# A nanobody against a cohesin domain: reading the interface

The starting design was a nanobody that lay across several strands of its target, a cohesin domain-containing protein from an uncultured Gemmatimonadota bacterium. The structures and binding effects that follow were computed rather than measured, and they may be mistaken.

Target sequence: MSITSFWHKTPRLRAARLLLAASVLALGACTDKGDSVAGIPRGAADGLYPQIVVSGAASTADLKLSLLRKPAGVMLGSYQGELSYDPAVLTLEQSSLPAGVEGVVNDEVAGKVRFVASAVEGVGEVPLLSIRFARRGAVDSKSFAVSFEEVSAAEDFTDLTPLVYGGAPAVSVTSR

Starting nanobody: EVQLVESGGGLVQAGGSLRLSCVASGITIRHKLLAWYRQPPGNERDWVATINHRGTLDADSVKGRFTVSRDNAKNTLYLQMNSLEPEDTATYYCWDFRNKIWGQGTLVTVSS

Computed backbone of the complex, before any changes:
């Protein structure tokens, strides 16, 4: 069993809550992302929620794909899916799976990234896929889509695919 | 000791079919991430297809023609190859991502 300190959301919120009364000074950081920082719709059922976070500059975009858990703590043993992007404004330069994850990323077709992965010790709430793009135009939430064909729990491989939220992923784009 | 042993290669005419086998020992293949690769004569080893717990992913060059599957009772990975083309001529290898082990390979020759 891997050390889960990397994937545990330790409840620093109690300490941060005390700092949040004082960290009204961090309002700018919170407001930079608006309401999409959670990535899970309000009042949502328990399940798995795709999130796409894109950051970068005028000529680059760095994408991280995550699968958020409600409730937290679900470890994934395998996953497979497809990410779509707008090839008119983005050119894929690099893609990777997280440390401790074995798999294949097939990016042979512009605009489409297919991935299949396994994590013997489980993967927590770290990005499941990371992509560096060269950027040649404006990107927004409509530039990306994702679907998961298979998601299984660590250790017993319980099928979690039905728990993956079927609506639009939460997409956050922060570039200048 | 983990071993992967491929078999089932041979000479086949274009349009024909073959099924390759990869028998594993020293590991149980159930739930494992496994793949087929191929090395055309004089070329680098190319990815062909991967099987995960519940799904598969194929290279675009073989999509719709090749099917990867496993038989857990026989501890064997398969590659069903249909509609073979001369460009499919290669030595085919199975790969275990976790243990980073190749089999010895099996040669497939597709004649026109």
């Amino acid at each position: 069993m891997s050390i889960t300190s990397f994937w545990h959301k330790t409840p620093r919120l109690r300490a941060a809550r005390l700092l949040l009364a004082a960290s009204v000074l961090a309002l700018g950081a919170c407001t930079d992302k608006g309401d999409s920082v959670a990535g899970i719709p309000r009042g949502a059922a328990d399940g798995l929620y795709p999130q796409i976070v894109v950051s970068g500059a005028a000529s680059t975009a760095d994408l991280k794909l995550s699968l958020l858990r409600k409730p937290a703590g679900v470890m994934l043993g395998s996953y497979q899916g497809e990410l779509s992007y707008d090839p008119a404004v983005l050119t894929l330069e690099q893609s990777s799976l997280p440390a401790g994850v074995e798999g294949v990323v097939n990016d042979e077709v512009a605009g489409k990234v297919r991935f299949v992965a396994s994590a013997v010790e489980g993967v927590g709430e770290v990005p499941l896929l990371s992509i560096r793009f060269a950027r040649r135009g404006a990107v927004d939430s409509k530039s990306f889509a994702v679907s998961f064909e298979e998601v299984s729990a660590a250790e017993d491989f319980t099928d979690l695919t039905p728990l993956v939220y079927g609506g639009a992923p939460a997409v956050s784009v922060t570039s200048r | 000791e983990v071993q992967l042993v491929e078999s089932g290669g041979g000479l086949v005419q274009a349009g024909g079919s073959l099924r390759l086998s990869c028998v594993a020992s020293g590991i149980t293949i159930r739930h494992k991430l496994l793949a087929w690769y191929r090395q055309p004569p004089g070329n680098e080893r190319d990815w062909v297809a991967t099987i995960n717990h519940r799904g598969t992913l194929d290279a675009d060059s073989v999509k719709g023609r090749f099917t990867v599957s496993r038989d857990n009772a026989k501890n064997t990975l398969y590659l069903q190859m249909n509609s073979l083309e001369p460009e499919d001529t290669a030595t085919y290898y199975c790969w275990d991502f976790r243990n980073k082990i190749w089999g010895q390979g099996t040669l497939v020759t597709v004649s026109s």

Residues are numbered sequentially along each chain, without an antibody numbering scheme. The nanobody's CDR2 supplied much of the contact, with Thr50, Asn52 and Leu57 on the target strand around Val116 and Arg54 reaching the target's Glu150 and Asp159. In CDR1, His31 rested on target Phe157 and Leu33 on Glu102 and Ser118. Phe97 of CDR3 covered the target from Glu102 to Val104, while framework Trp47 met its Val104 and Asn106.

Each trial put mutations into the best nanobody so far, which we will call the template, and was judged against it.

## The central strands and the Phe157 loop

In the first trial, Leu57Met was a predicted gain for binding. The leucine had lain against target Arg114, Phe115 and Val116. Methionine kept that footing and also reached Val104, probably because its longer, flexible chain could span neighbouring strands. The backbone of binder Asp58 also gained a hydrogen bond to target Arg114. Met57 entered the template.

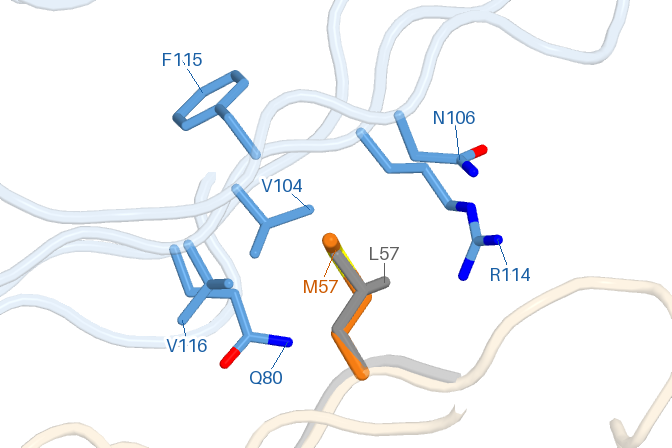
Leu57Met beside target Val104, Arg114, Phe115 and Val116, with the old binder laid onto the new pose, the old side chain gray, the new one orange and target residues blue. These views use one predicted model apiece and draw its polar contacts as dashes; the text follows the consensus of the predictions, so the two can differ.

Next came three mutations together: His31Met, Lys32Arg and Arg54Lys. The computed outcome was an improvement. Met31 took over the histidine's place on target Phe157, and position 32 had no lasting contact before or after. Lys54 traded the arginine's hydrogen bond to the Phe157 backbone for a salt bridge with target Asp159. Nearby, binder His53 gained hydrogen bonds to Glu150 and Ser152, while Asn52 left Val116. Better pairing with this acidic patch may have helped, but the credit could not be divided. All three were carried forward.

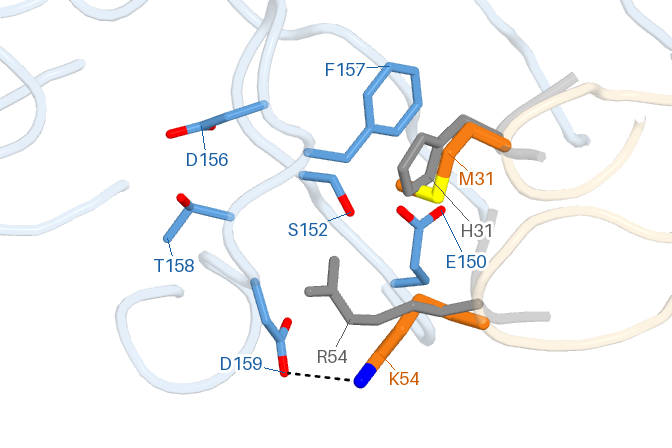
Arg54Lys and His31Met near target Glu150, Ser152, Phe157 and Asp159.

## The surface between Ser118 and Glu150

Leu33Glu, Asn52Ser and Ala59Val were expected to weaken binding greatly. Leu33 had rested on target Ala117 and Ser118. The glutamate hydrogen-bonded to Ser78 and Ser118, but brought its negative charge close to target Glu150, a plausible source of repulsion. Ser52 kept the asparagine's bond to Glu150 and added one to Gln80, while position 59 still only grazed the target. The nanobody shifted, and its His53 lost Phe157 and its side-chain hydrogen bonds. The template stood.

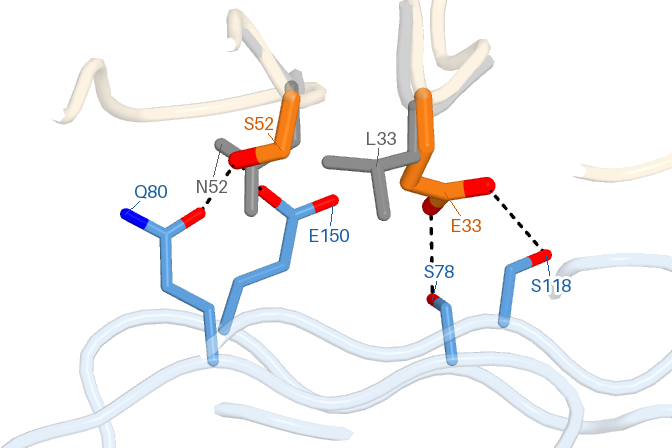
Leu33Glu and Asn52Ser with target Ser78, Gln80, Ser118 and Glu150, the old binder laid onto the new pose.

The pair Asn52Arg and Arg98Asn was a large loss for predicted binding. Where Asn52 had simply hydrogen-bonded to target Glu150, arginine formed a salt bridge and touched Ser78 and Val116 too. In CDR3, Asn98 stayed on target Val120. But binder His53 lost its hold on Glu150, Ser152 and Phe157, so the arginine may have won its contacts at a neighbour's expense. Neither mutation was kept.

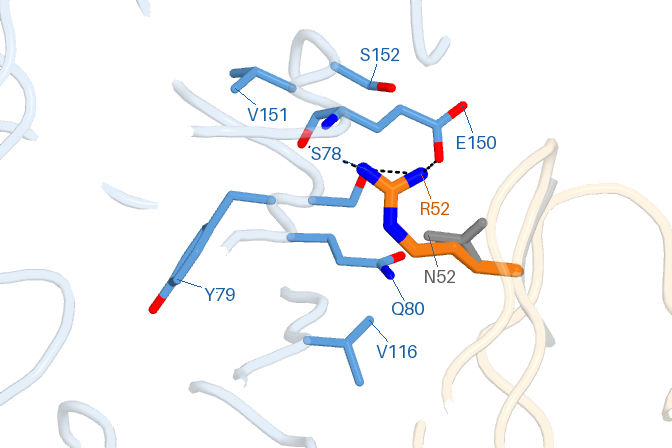
Asn52Arg among target Ser78, Val116, Glu150 and Ser152.

Another trial introduced Thr50Pro, Lys54Tyr and Lys100Gln. The modelled outcome was a steep decline. Thr50 had sat on target Val116, and the lysines had formed salt bridges with Asp159 and Glu102, respectively. The mutant could not be placed reliably on the target, leaving no new contacts to read. Proline might have distorted the nanobody's strand, or the missing charges might have mattered. The template was unchanged.

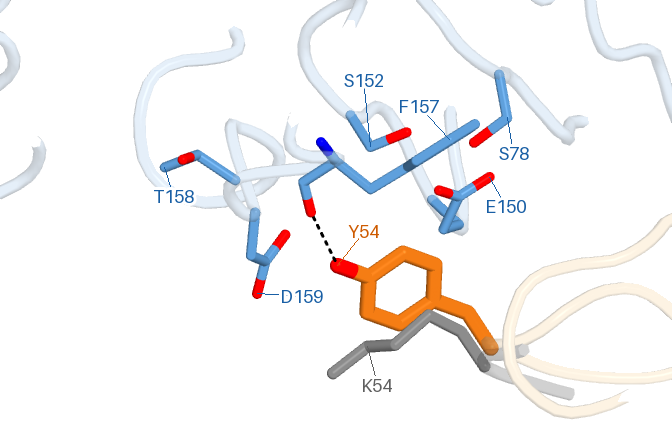
Lys54Tyr and the target region around Glu150, Phe157 and Asp159.

Leu33Phe, Lys54Arg and Asp58Ala were expected to make binding much weaker. Phe33 extended the leucine's footprint to target Glu102, Gly103 and Val116. Arg54 formed its salt bridge with Glu150 instead of Asp159, and hydrogen-bonded to Ser152 and the Phe157 backbone. Ala58 preserved the backbone bond to target Arg114. These contacts did not explain the loss, and the set was dropped.

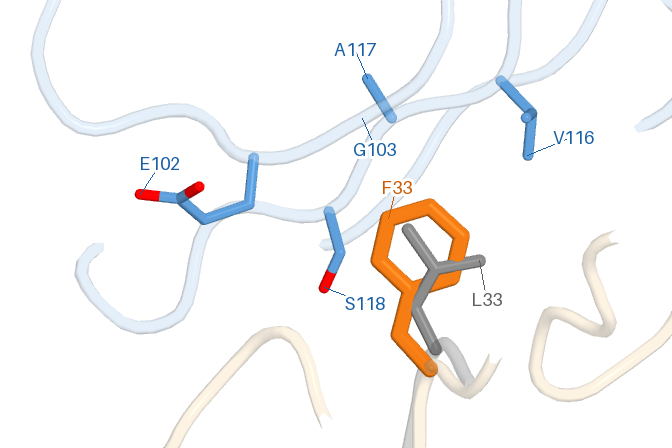
Leu33Phe against target Glu102, Gly103, Val116, Ala117 and Ser118.

Asn52Tyr, on its own, was a large predicted loss. The tyrosine lay on target Val116 but gave up the asparagine's hydrogen bond to Glu150, and binder Leu33 lost touch with Ala117. In this setting, the bulky ring apparently cost more than it returned. The template kept Asn52.

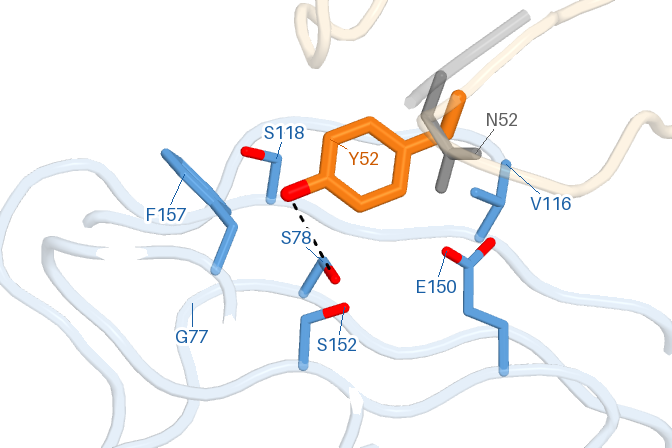
Asn52Tyr with target Ser78, Val116, Ser118 and Glu150.

Then Leu33Met and Asn52Tyr were made together, and the computed outcome was an improvement. Met33 kept the leucine's contacts and spread onto target Glu102, Gly103 and Val116. Tyr52 now nestled against Ser78, Val116 and Glu150, hydrogen-bonding to Gln80 and Glu150. Binder Met57 reached Gln80, and Lys54 moved from Asp159 to Phe157, although His53 lost its hydrogen bonds.

Notice that only position 33 separated this design from the previous one. The flexible methionine probably let the tyrosine settle where both its ring and its hydroxyl were useful. Met33 was never tested without Tyr52, and the pair entered the template together.

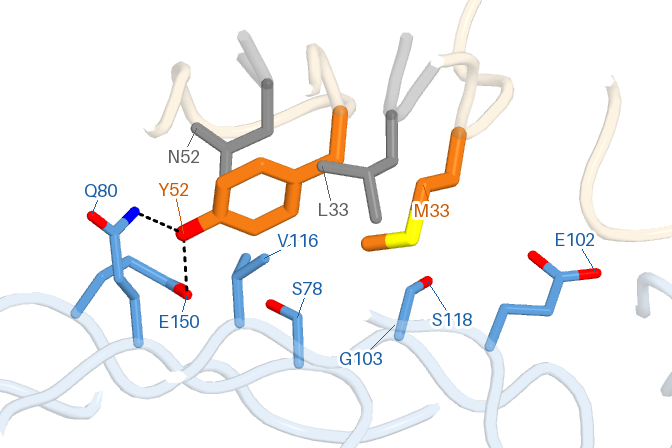
Leu33Met and Asn52Tyr with target Ser78, Gln80, Glu102, Val116, Ser118 and Glu150.

Met33Asn with Ala59Lys was expected to weaken binding. Asn33 hydrogen-bonded to target Glu102 but abandoned the rest of the methionine's patch. Lys59 formed a salt bridge with target Glu108, which alanine had only brushed. The new polar contacts probably could not repay the lost packing, and both mutations were discarded.

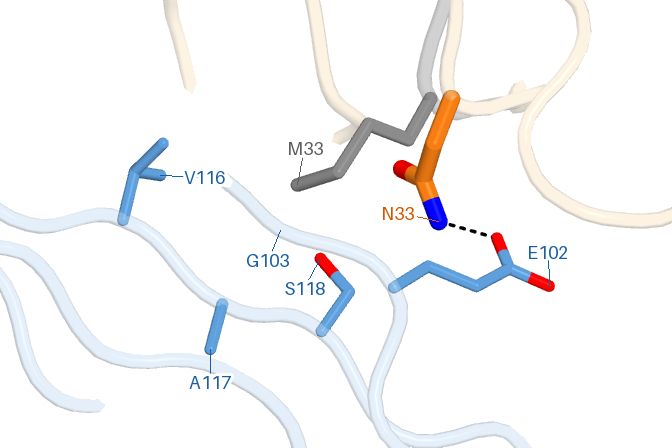
Met33Asn beside target Glu102, Gly103, Val116, Ala117 and Ser118.

## The CDR2 tip and the CDR3 edge

Lys54Tyr with Thr56Tyr was a loss for modelled binding. Tyr54 retained the lysine's contacts with target Glu150 and Phe157 and added Ser152 and Asp159. Position 56 still bonded to target Gln80 through its backbone, so its new ring added no evident contact. Removing a positive charge from an acidic neighbourhood may have hurt, though the effects were not separated. The template stayed.

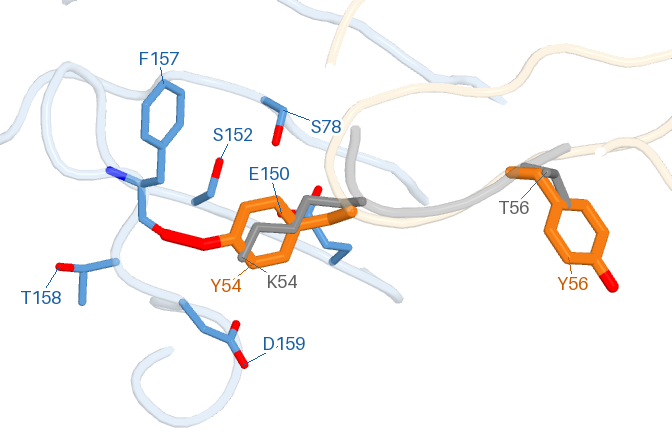
Lys54Tyr and Thr56Tyr, with target Glu150, Ser152, Phe157 and Asp159.

The following trial combined Asp58Leu, Phe97Arg and Asn99Ser. Predicted binding declined sharply. Phe97 had covered target Glu102, Gly103 and Val104, whereas arginine touched only Glu102 and formed no salt bridge. Leu58 kept the backbone bond to target Arg114 but removed a negative charge near it, and position 99 remained off the target. No single cause could be identified, and none of the three was retained.

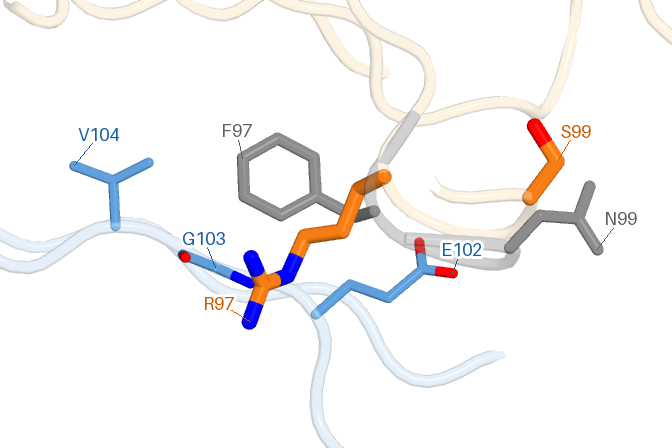
Phe97Arg and Asn99Ser, with target Glu102, Gly103 and Val104.

Lys54Gln and Phe97Leu were expected to reduce binding. Gln54 kept the lysine's contacts and added a hydrogen bond to target Ser152, but it carried no charge. Leu97 fell short of target Val104, and framework Asp60 lost its backbone bond to Glu108 and its contact with Val109. Any of these losses could have contributed, and the template remained.

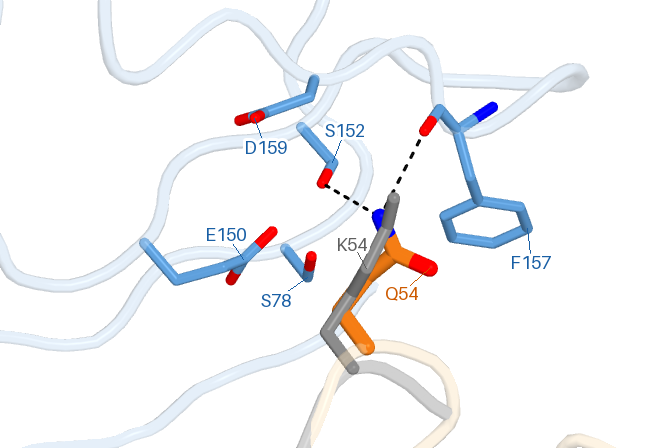
Lys54Gln near target Glu150, Ser152, Phe157 and Asp159.

Phe97Ser alone was roughly neutral for predicted binding. Serine gave up target Gly103 and Val104 and hydrogen-bonded to Glu102. Either that bond compensated or the ring had contributed little, so lost packing here was unlikely to explain the two preceding declines by itself. With no clear gain, Phe97 stayed.

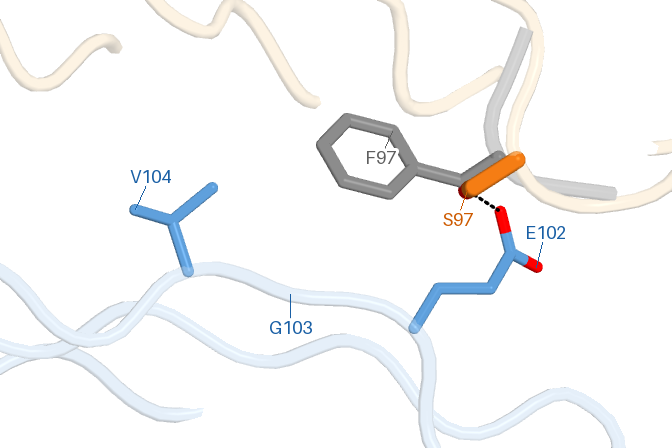
Phe97Ser facing target Glu102, Gly103 and Val104.

Phe97Tyr and Lys100Gly were then introduced, with essentially no change in the computed outcome. Tyr97 remained on target Glu102 and Gly103, though both it and binder Met57 lost Val104. Lys100 had no persistent contact in this template, and neither did glycine. This edge seemed tolerant, but the pair was not adopted.

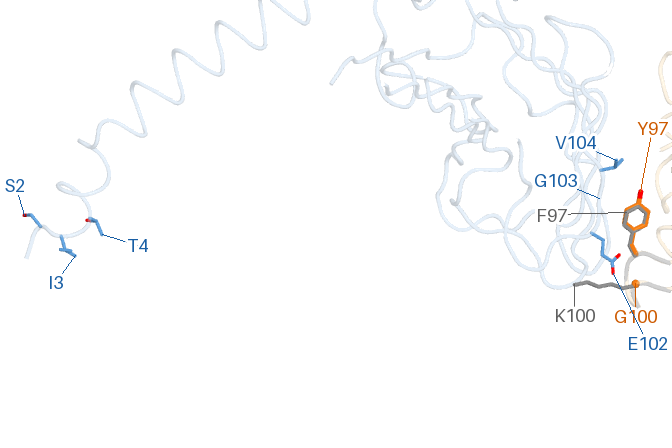
Phe97Tyr and Lys100Gly, with target Glu102 to Val104 and Ser2 to Thr4.

Asp58Thr with Asn99Leu was expected to leave binding about as it was. Thr58 preserved the backbone bond to target Arg114, suggesting that the aspartate's charge was dispensable. Leu99, like the asparagine, found no steady partner. The template was retained.

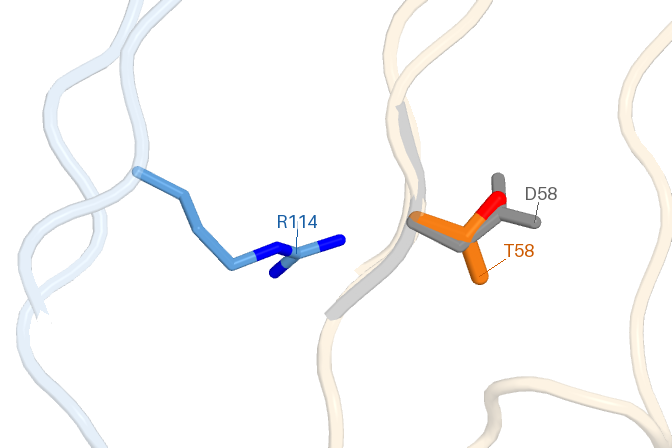
Asp58Thr beside target Arg114.

Lys100Leu was close to neutral for modelled binding. Neither side chain engaged the target consistently, which probably explains the indifference, although binder Met33 slipped off Val116. Lys100 was kept.

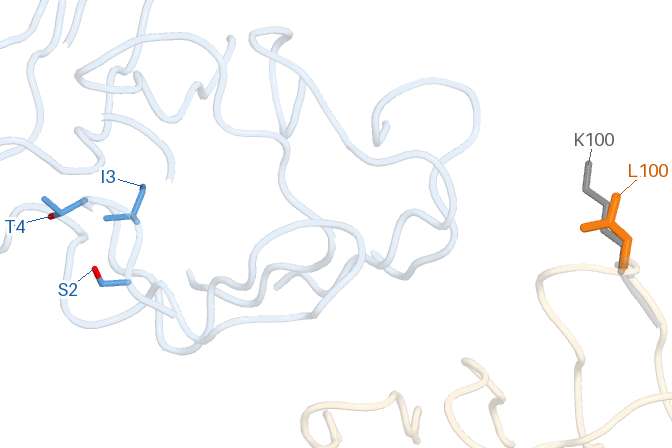
Lys100Leu with target Ser2, Ile3 and Thr4.

## What the target wants from a binder

The best design overall carried His31Met, Lys32Arg, Leu33Met, Asn52Tyr, Arg54Lys and Leu57Met. Its interface was modelled with confidence, and its predicted binding was far better than the starting design's.

Final nanobody: EVQLVESGGGLVQAGGSLRLSCVASGITIRMRMLAWYRQPPGNERDWVATIYHKGTMDADSVKGRFTVSRDNAKNTLYLQMNSLEPEDTATYYCWDFRNKIWGQGTLVTVSS

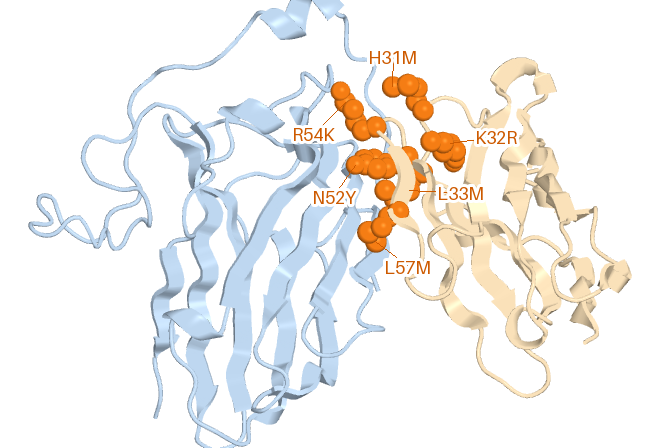
The whole final complex, with the target pale blue, the binder pale orange and side chains that differ from the start as orange spheres.

The predictions favored flexible, hydrophobic side chains over the target's central strands: methionine at binder position 57, spanning Val104 and Arg114 to Val116, and at 33, covering Glu102, Gly103 and Val116 to Ser118. They favored tyrosine at 52, bonded to target Gln80 and Glu150, but only alongside Met33. Lysine at 54 appeared to suit the acidic surroundings of target Phe157, although it was never changed alone.

Binder Met31 and His53 rested on that phenylalanine, while Trp47 and Thr50 lay on the strands, and framework Asp60 formed salt bridges with target Lys112 and Arg114. Positions 56 and 58 bonded through their backbones, and 97, 99 and 100 accepted some substitutions with little predicted effect.

The predictions argued against Tyr52 beside Leu33. With less certainty, because the mutations came in groups, they also disfavored glutamate, asparagine or phenylalanine at 33, proline at 50, serine or arginine at 52, and replacing Lys54. Added salt bridges did not ensure a predicted gain, and the favored side chains were those that seemed to fit both the target and their own neighbours.